# Editing a nanobody against HypA

The starting design is a nanobody that lays its CDR1 and CDR3 loops across strands and neighbouring loops of the hydrogenase maturation factor HypA, from Bacillota.

Target: MHELSLTEKILRLVLEQAGNHKAAKITRIKLVIGDLSGIIPACVEQYFGLIAAGTIAAGAKLEFQRSKAELYCPVCEESFEKRPADFNCPRCGSLAQLTESGRECFVESIEVD

Starting nanobody: EVQLVESGGGLVQPGGSLRLSCAASGFSFKYYTMSWVRQAPGKGLEWVATISRDGSSTDYVDSVKGRFTISRDNAKKSLYLQMNSLRAEDTAVYYCAAKRQTPLLEDQRSEYRGQGTLVTVSS

Predicted structure:
Amino acid sequence: MHELSLTEKILRLVLEQAGNHKAAKITRIKLVIGDLSGIIPACVEQYFGLIAAGTIAAGAKLEFQRSKAELYCPVCEESFEKRPADFNCPRCGSLAQLTESGRECFVESIEVD
Amino acid sequence: EVQLVESGGGLVQPGGSLRLSCAASGFSFKYYTMSWVRQAPGKGLEWVATISRDGSSTDYVDSVKGRFTISRDNAKKSLYLQMNSLRAEDTAVYYCAAKRQTPLLEDQRSEYRGQGTLVTVSS
């Protein structure tokens, strides 16, 4: 999935949510983007500005919150925050495993008038 | 890799109290709405209580209001259920459940449930 496709889904979801709430305008959209998602927030913001024109989401502020990647060490049985280019447990040096942390990509909330 | 592990169940007399815990790992706990659900012997699943991501909002099934308190500690990645004034009808396997908003990327799970802990309320 590339950023345009994702941004179209974001727009559809927030318009549906605002419509269910009978809102006249969406003013802010809070998004959680994981470290491991491969999504570039600046691209999403740029595409959103283009495709939201003419909708109640036009001009809405996009707020991006980072979801941190975590690794799990099977030897120590502990999780820790992943550092860039580093897959080793800081306690024992063993190769650690990716978790589901940092893979998230979702609309956290919207603010409406 | 994703785990929700419940504990604190056991045998207790009517009117007694228990505190259930759920330890979470393998996912970003703070982004999940957390719930307790229970299954009485021979019955279906019943929703018991839900707590919002930041802990500011709680909701309960009518039969436990005033007796049960749900809480969470995001720093410890833990969910709790304080159960007071227990009754025989509270006898069930209690499950910890996690849910988040619909993911935008394909192949992402948005719901998890633990294996449960047994609570028996009996004379």

Numbering runs sequentially along each chain, without an antibody scheme. In CDR1, Gly26 and Ser28 hydrogen-bond to a target loop, while Tyr31 rests on the strands. In CDR3, Leu104 lies between a target helix and the strand bearing Cys105 and Phe106. Every structure and effect on binding here is computed, not measured. Each step edits the incumbent, the best design so far.

## Phe27 to Tyr, Arg53 to Phe

Would Phe27 to Tyr with Arg53 to Phe make a stronger or a weaker candidate? Weaker, the prediction suggests.

The binder's Arg53 lies against target Glu108 and hydrogen-bonds to its backbone, while Phe27 only grazes the target. Phenylalanine lacks arginine's charge and side-chain donors, a plausible cost beside a glutamate, but the variant has no reliable pose to confirm this. Neither edit stays.

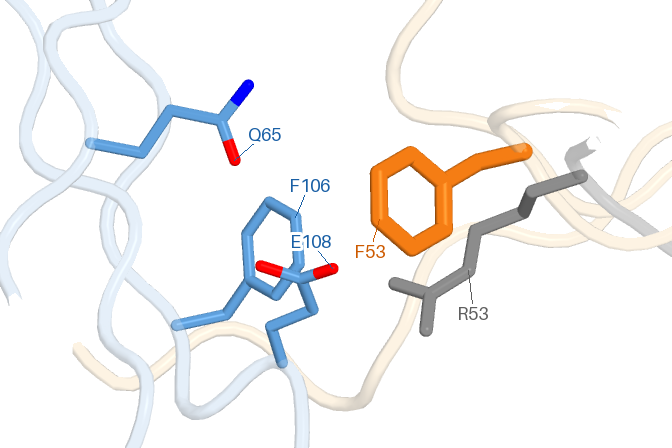
Arg53 to Phe, with the old side chain gray, the new one orange, and target Gln65, Phe106 and Glu108 blue. Only one of the repeated predictions is pictured each time, with dashes for its possible hydrogen bonds; only those that persist from model to model count as bonds in the text.

## Gly26 to Leu, Tyr31 to Lys, Arg100 to Lys

Do Gly26 to Leu, Tyr31 to Lys and Arg100 to Lys raise, lower or preserve predicted binding? They lower it.

The binder's Tyr31 covers target Val32, Ser67 and Phe106, the last shared with binder Arg100. Replacing the ring with a charged lysine probably suits this largely nonpolar patch poorly, though the variant's placement is uncertain and any of the edits could contribute. The incumbent stands.

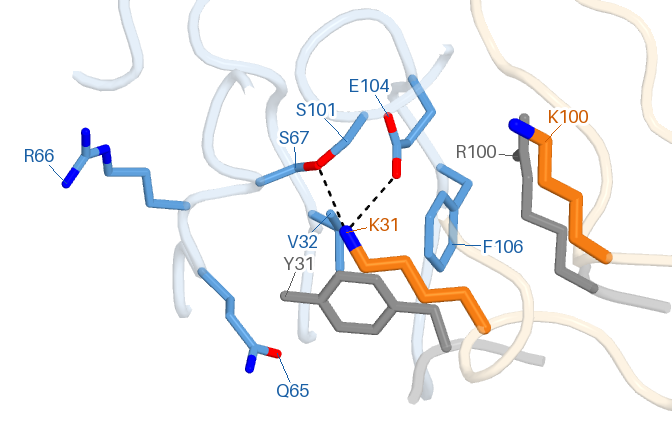
Tyr31 to Lys and Arg100 to Lys beside target Val32, Ser67 and Phe106.

## Gln101 to Trp, Gln108 to Tyr

True or false: Gln101 to Trp with Gln108 to Tyr is predicted to bind less tightly than the incumbent. True.

Both binder glutamines hydrogen-bond to the target's backbone, Gln101 at Glu108 and Gln108 at Arg103. Bulky rings may be unable to reproduce the bonds of these flexible amides. No dependable pose emerges, and both edits are dropped.

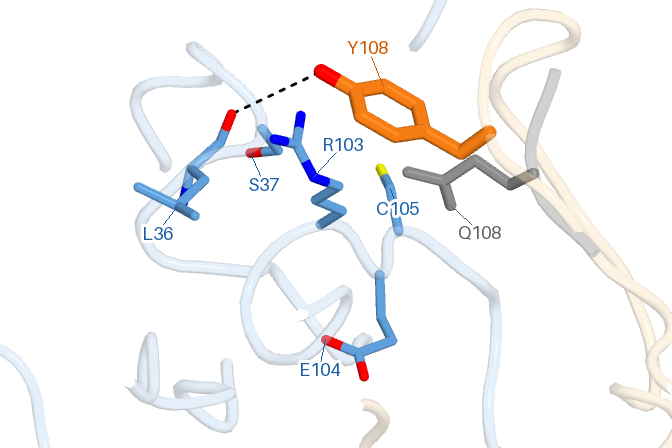
Gln108 to Tyr near target Arg103, Glu104 and Cys105.

## Gln101 to Leu, Gln108 to Ile

Would Gln101 to Leu with Gln108 to Ile bind less well than the incumbent? Yes, as modelled.

These smaller side chains cannot form either hydrogen bond, and the complex is again poorly defined. Since both aromatic and aliphatic pairs lose, polarity may matter at one or both positions. The glutamines remain.

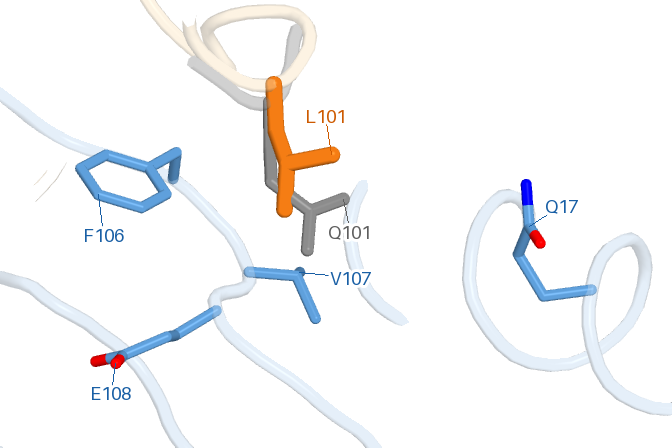
Gln101 to Leu near target Phe106, Val107 and Glu108.

## Phe27 to Gln, Lys30 to Gln, Leu104 to Tyr

Would Phe27 to Gln, Lys30 to Gln and Leu104 to Tyr give a stronger or a weaker candidate? Weaker, by prediction.

The binder's Phe27 and Lys30 are peripheral, but Leu104 nestles among target Leu6, Lys9, Ile10, Cys105 and Phe106. Tyrosine may be too large or polar there, an inference made without a trustworthy new structure. Nothing carries forward.

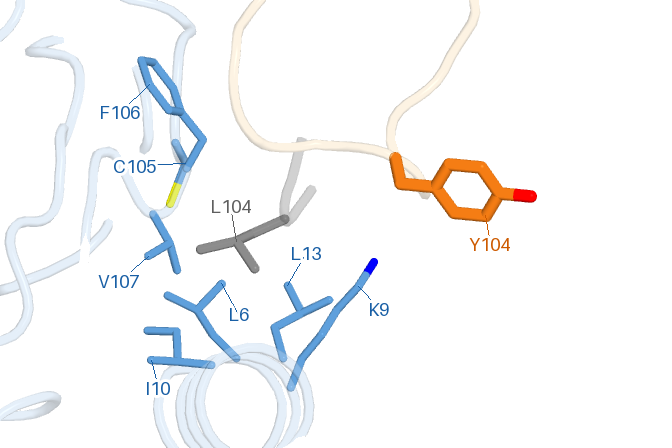
Leu104 to Tyr, laid onto the incumbent's pose, with target Leu6, Ile10 and Phe106.

## Gly26 to Pro, Leu105 to Arg, Tyr112 to Ser

Do Gly26 to Pro, Leu105 to Arg and Tyr112 to Ser raise, lower or preserve computed binding? They lower it.

Proline could distort the backbone through which binder Gly26 bonds to target Glu100. Arginine brings charge where binder Leu105 meets target Cys105, while binder Tyr112 has little contact to lose. The variant cannot be placed reliably, so the cause stays open and the incumbent holds.

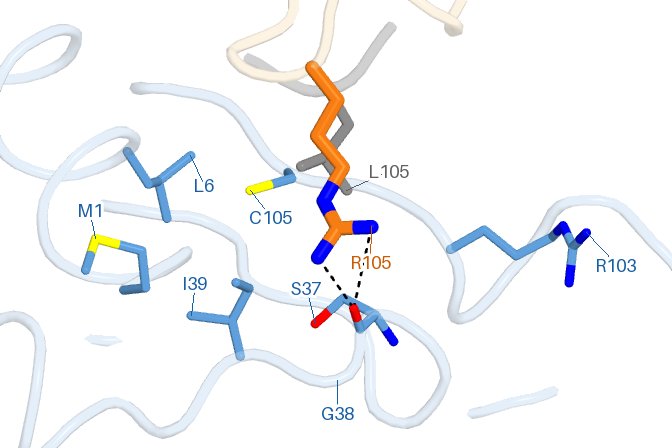
Leu105 to Arg near target Leu6, Ser37 and Cys105.

## Ser28 to Phe, Tyr31 to Thr, Leu104 to His

True or false: Ser28 to Phe, Tyr31 to Thr and Leu104 to His loosen predicted binding. True.

Phenylalanine removes the hydroxyl that links binder Ser28 to target Ser101 and Glu104. Threonine offers less surface than tyrosine, and histidine brings polarity into the leucine's mostly greasy niche. With no convincing pose, any of these could explain the loss. All are discarded.

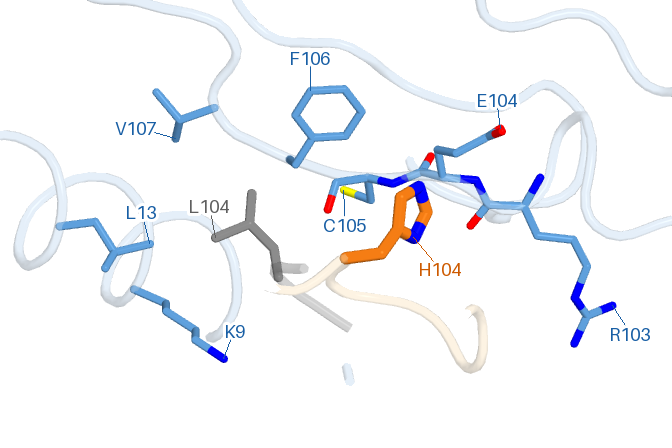
Leu104 to His, laid onto the incumbent's pose, with target Lys9, Cys105 and Phe106.

## Gly26 to Leu, Leu105 to Tyr

Would Gly26 to Leu with Leu105 to Tyr bind less well than the incumbent? No, it is predicted to bind about as well.

The binder's Leu26 keeps the backbone bond to target Glu100 and adds contact with Tyr72 and Thr99. Its Tyr105 reaches target Leu6 as well as Cys105, but binder Val2 leaves Glu100. Both edited sites apparently have room, which points suspicion in the second step toward the lysines. The tie leaves the incumbent in place.

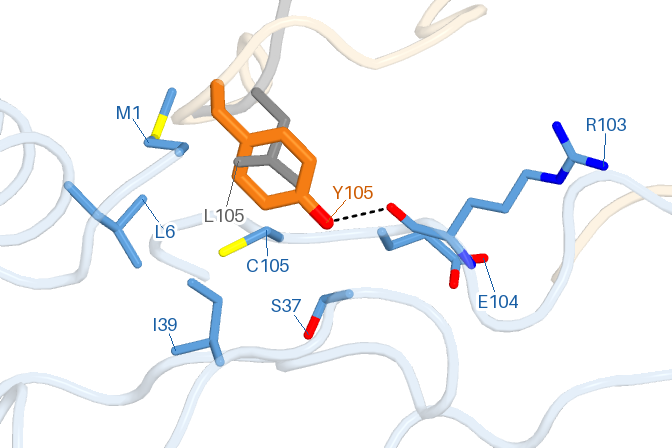
Leu105 to Tyr near target Leu6, Ile39 and Cys105.

## Gly26 to His, Phe27 to Tyr, Arg100 to Ile

Would Gly26 to His, Phe27 to Tyr and Arg100 to Ile make a stronger or a weaker candidate? Weaker, as computed.

In the incumbent, Gly26 bonds to target Glu100 and Arg100 leans on target Phe106. The variant's pose is too uncertain for contacts to explain the loss. Phe27 to Tyr now features in two losing steps, but never alone. These edits are dropped.

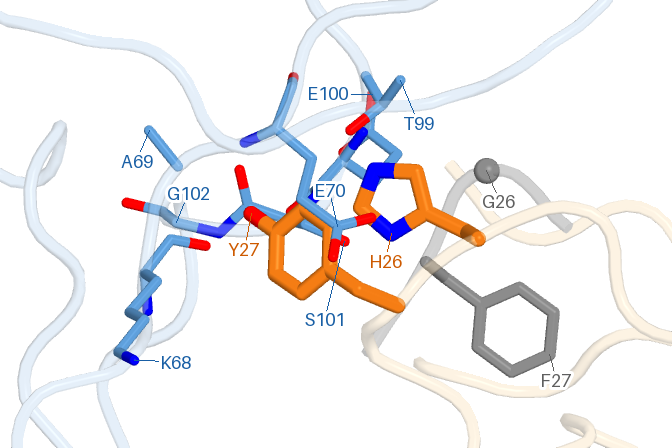
Phe27 to Tyr and Gly26 to His, laid onto the incumbent's pose, with target Thr99, Glu100 and Ser101.

## Gly26 to Ser, Thr102 to Glu, Leu105 to Val

Do Gly26 to Ser, Thr102 to Glu and Leu105 to Val raise, lower or preserve predicted binding? They roughly preserve it.

The binder's Ser26 retains the backbone bond and meets target Thr99, Val105 still touches target Cys105, and Glu102 merely skims target Leu13 and Phe106. CDR3 gains contact with target Val107 as binder Val2 loses its own with Glu100. The main contacts survive, which may explain the tie. No edit is kept.

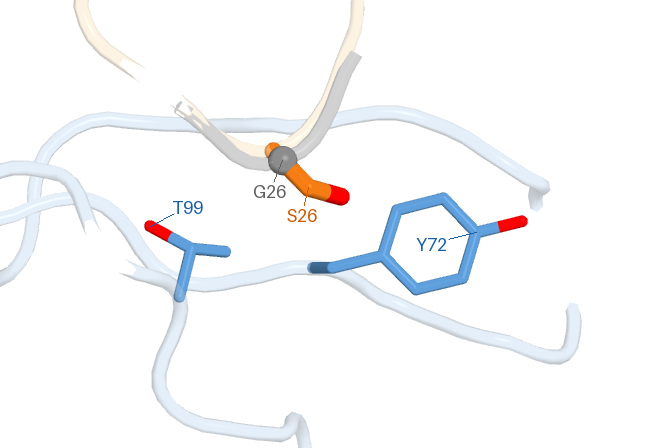
Gly26 to Ser beside target Tyr72 and Thr99.

## Pro103 to Leu, Leu104 to Met, Leu105 to Met

True or false: Pro103 to Leu, Leu104 to Met and Leu105 to Met weaken modelled binding. True.

The binder's Pro103 makes little contact, but its ring may brace Leu104 for the backbone bond with target Cys105. The replacements are all nonpolar yet more flexible, so shape may matter as well as greasiness. No firm pose is available to check this, and the incumbent continues.

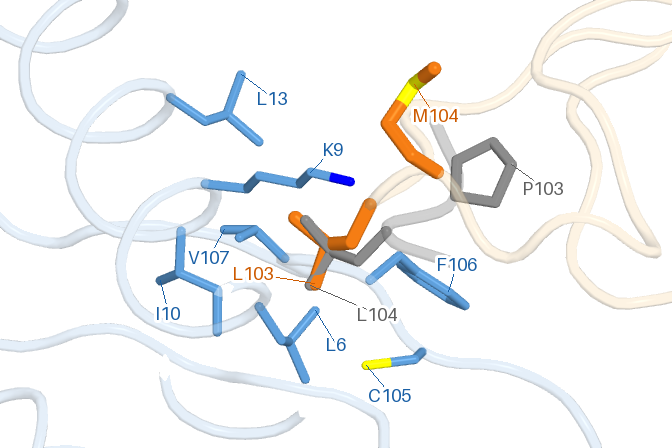
Leu104 to Met and Pro103 to Leu near target Leu6, Lys9 and Cys105.

## Phe27 to Ser, Arg100 to Met

Would Phe27 to Ser with Arg100 to Met bind less well than the incumbent? No, expected binding is about equal.

The binder's Met100 contacts target Glu104 as well as Phe106, and its Thr102 gains hydrogen bonds to the backbone of target Val107. Binder Ser27 stays marginal, but the Gly26 backbone bond disappears, as does the salt bridge from binder Lys77 to target Glu70. Gains and losses may cancel. The incumbent is unchanged.

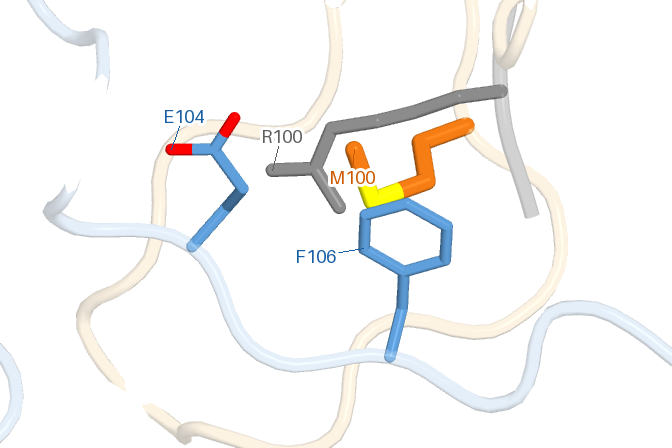
Arg100 to Met beside target Glu104 and Phe106.

## Tyr31 to Phe, Thr58 to Ile, Arg100 to Leu

Would Tyr31 to Phe, Thr58 to Ile and Arg100 to Leu give a stronger or a weaker candidate? Far stronger, the prediction indicates.

The binder's Phe31 covers the same target Val32, Ser67 and Phe106 without a hydroxyl. Its Leu100 spans target Glu104 and Phe106, while Ile58, like the threonine, makes no lasting contact. Binder Ser28 and Tyr32 gain interactions with target Glu104, and Thr102 bonds to the backbone of target Val107, although Gln108 loses its bond to target Arg103.

A less polar cover over target Phe106 is a plausible reason, but no edit is isolated. Variants with isoleucine or methionine at binder position 100 bring no gain, so shape or accompanying edits probably matter too. All three edits enter the new incumbent.

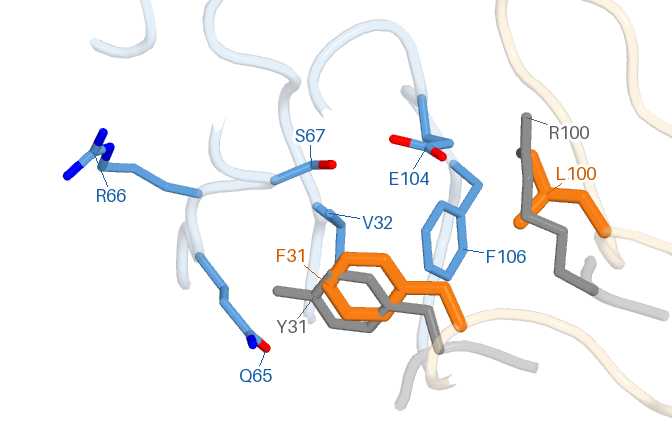
Tyr31 to Phe and Arg100 to Leu with target Val32, Ser67, Glu104 and Phe106.

## Arg53 to His, Pro103 to Leu, Gln108 to Ser

Do Arg53 to His, Pro103 to Leu and Gln108 to Ser raise, lower or preserve predicted binding? They lower it sharply.

In this incumbent, Arg53 and Gln108 hydrogen-bond to the target's backbone at Glu108 and Cys105, respectively. Shorter side chains may fall short, and losing proline may loosen CDR3. The variant finds no credible pose, and its edits are set aside.

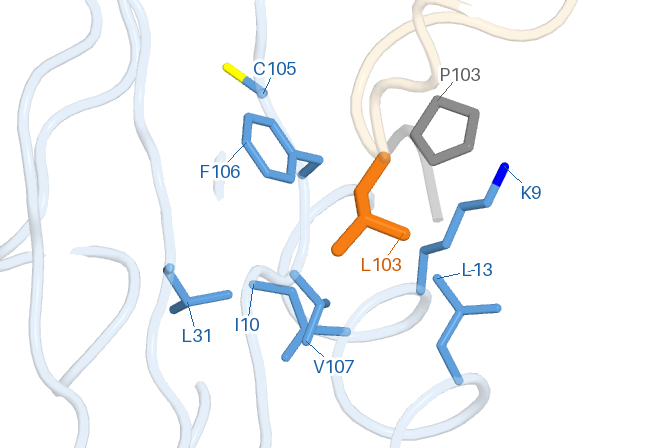
Pro103 to Leu, laid onto the incumbent's pose, with target Lys9, Leu13 and Phe106.

## Gln101 to Trp, Pro103 to Phe

True or false: Gln101 to Trp with Pro103 to Phe is expected to bind less tightly than the incumbent. True.

The binder's Gln101 now only brushes target Phe106, and tryptophan finds no consistent partner. Its Phe103 remains as peripheral as the proline. Binder Thr102 gains contact with target Val107, but Tyr32 parts from target Glu104. The rings seem to add bulk without useful contact, and neither is kept.

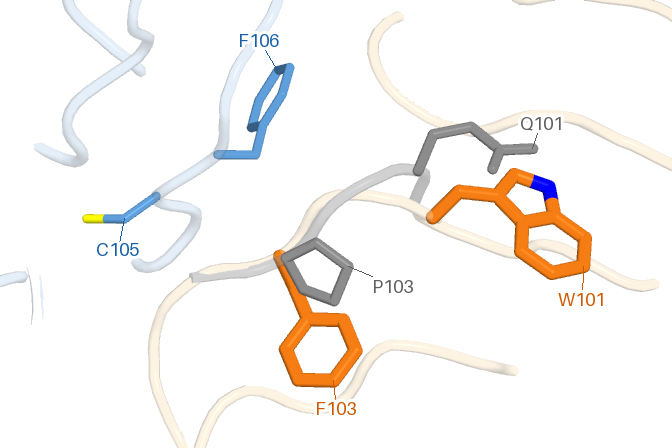
Pro103 to Phe and Gln101 to Trp near target Cys105 and Phe106.

## Thr102 to Phe, Leu104 to Ile

Would Thr102 to Phe with Leu104 to Ile bind less well than the incumbent? No, it is predicted to bind better.

The binder's Phe102 gives up threonine's side-chain hydrogen bond but keeps the backbone pairing with target Val107, and now lies against Leu13, Gln17 and Val107. Binder Ile104 retains its backbone bond and most of the niche, losing target Lys9 and Val107. The ring's reach onto the helix is the likelier source of the gain, though the edits are not separated. Both carry forward.

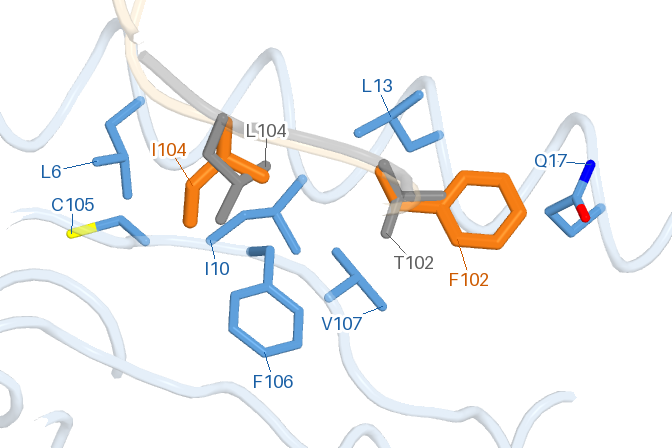
Leu104 to Ile and Thr102 to Phe with target Ile10, Leu13, Gln17 and Val107.

## What HypA wants from a binder

The best design combines Tyr31 to Phe, Thr58 to Ile, Arg100 to Leu, Thr102 to Phe and Leu104 to Ile. Its predicted binding is far better than the start's, with moderate confidence in the modelled interface.

Final nanobody: EVQLVESGGGLVQPGGSLRLSCAASGFSFKFYTMSWVRQAPGKGLEWVATISRDGSSIDYVDSVKGRFTISRDNAKKSLYLQMNSLRAEDTAVYYCAAKLQFPILEDQRSEYRGQGTLVTVSS

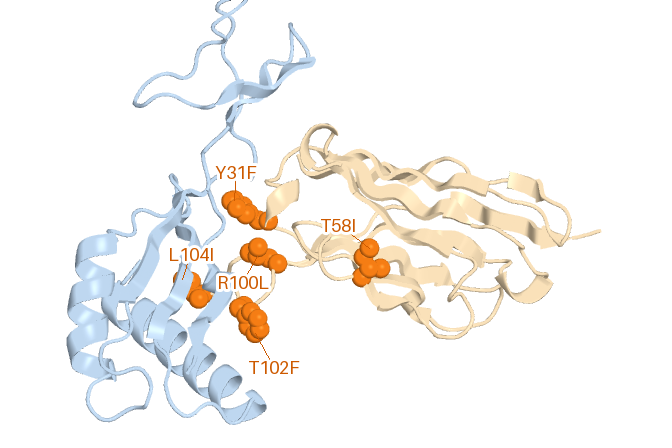
The final complex, with the target pale blue, the binder pale orange and side chains that differ from the start as orange spheres.

The predictions favor nonpolar side chains around the target strand from Cys105 to Val107. The binder's Phe31 and Leu100 cover target Phe106, while an aromatic ring at 102 and leucine or isoleucine at 104 reach the helix, their backbones pairing with the strand. Around this core, the favored design keeps polar Ser28, Arg53, Lys77 and Gln108. Binder positions 26 and 105 accept some variety without evident gain.

What to avoid is less certain, because the edits come in groups. The predictions disfavor variants with lysine or threonine at binder position 31, tyrosine, histidine or methionine at 104, tryptophan or leucine at 101, or the tested replacements for Arg53, Pro103 and Gln108.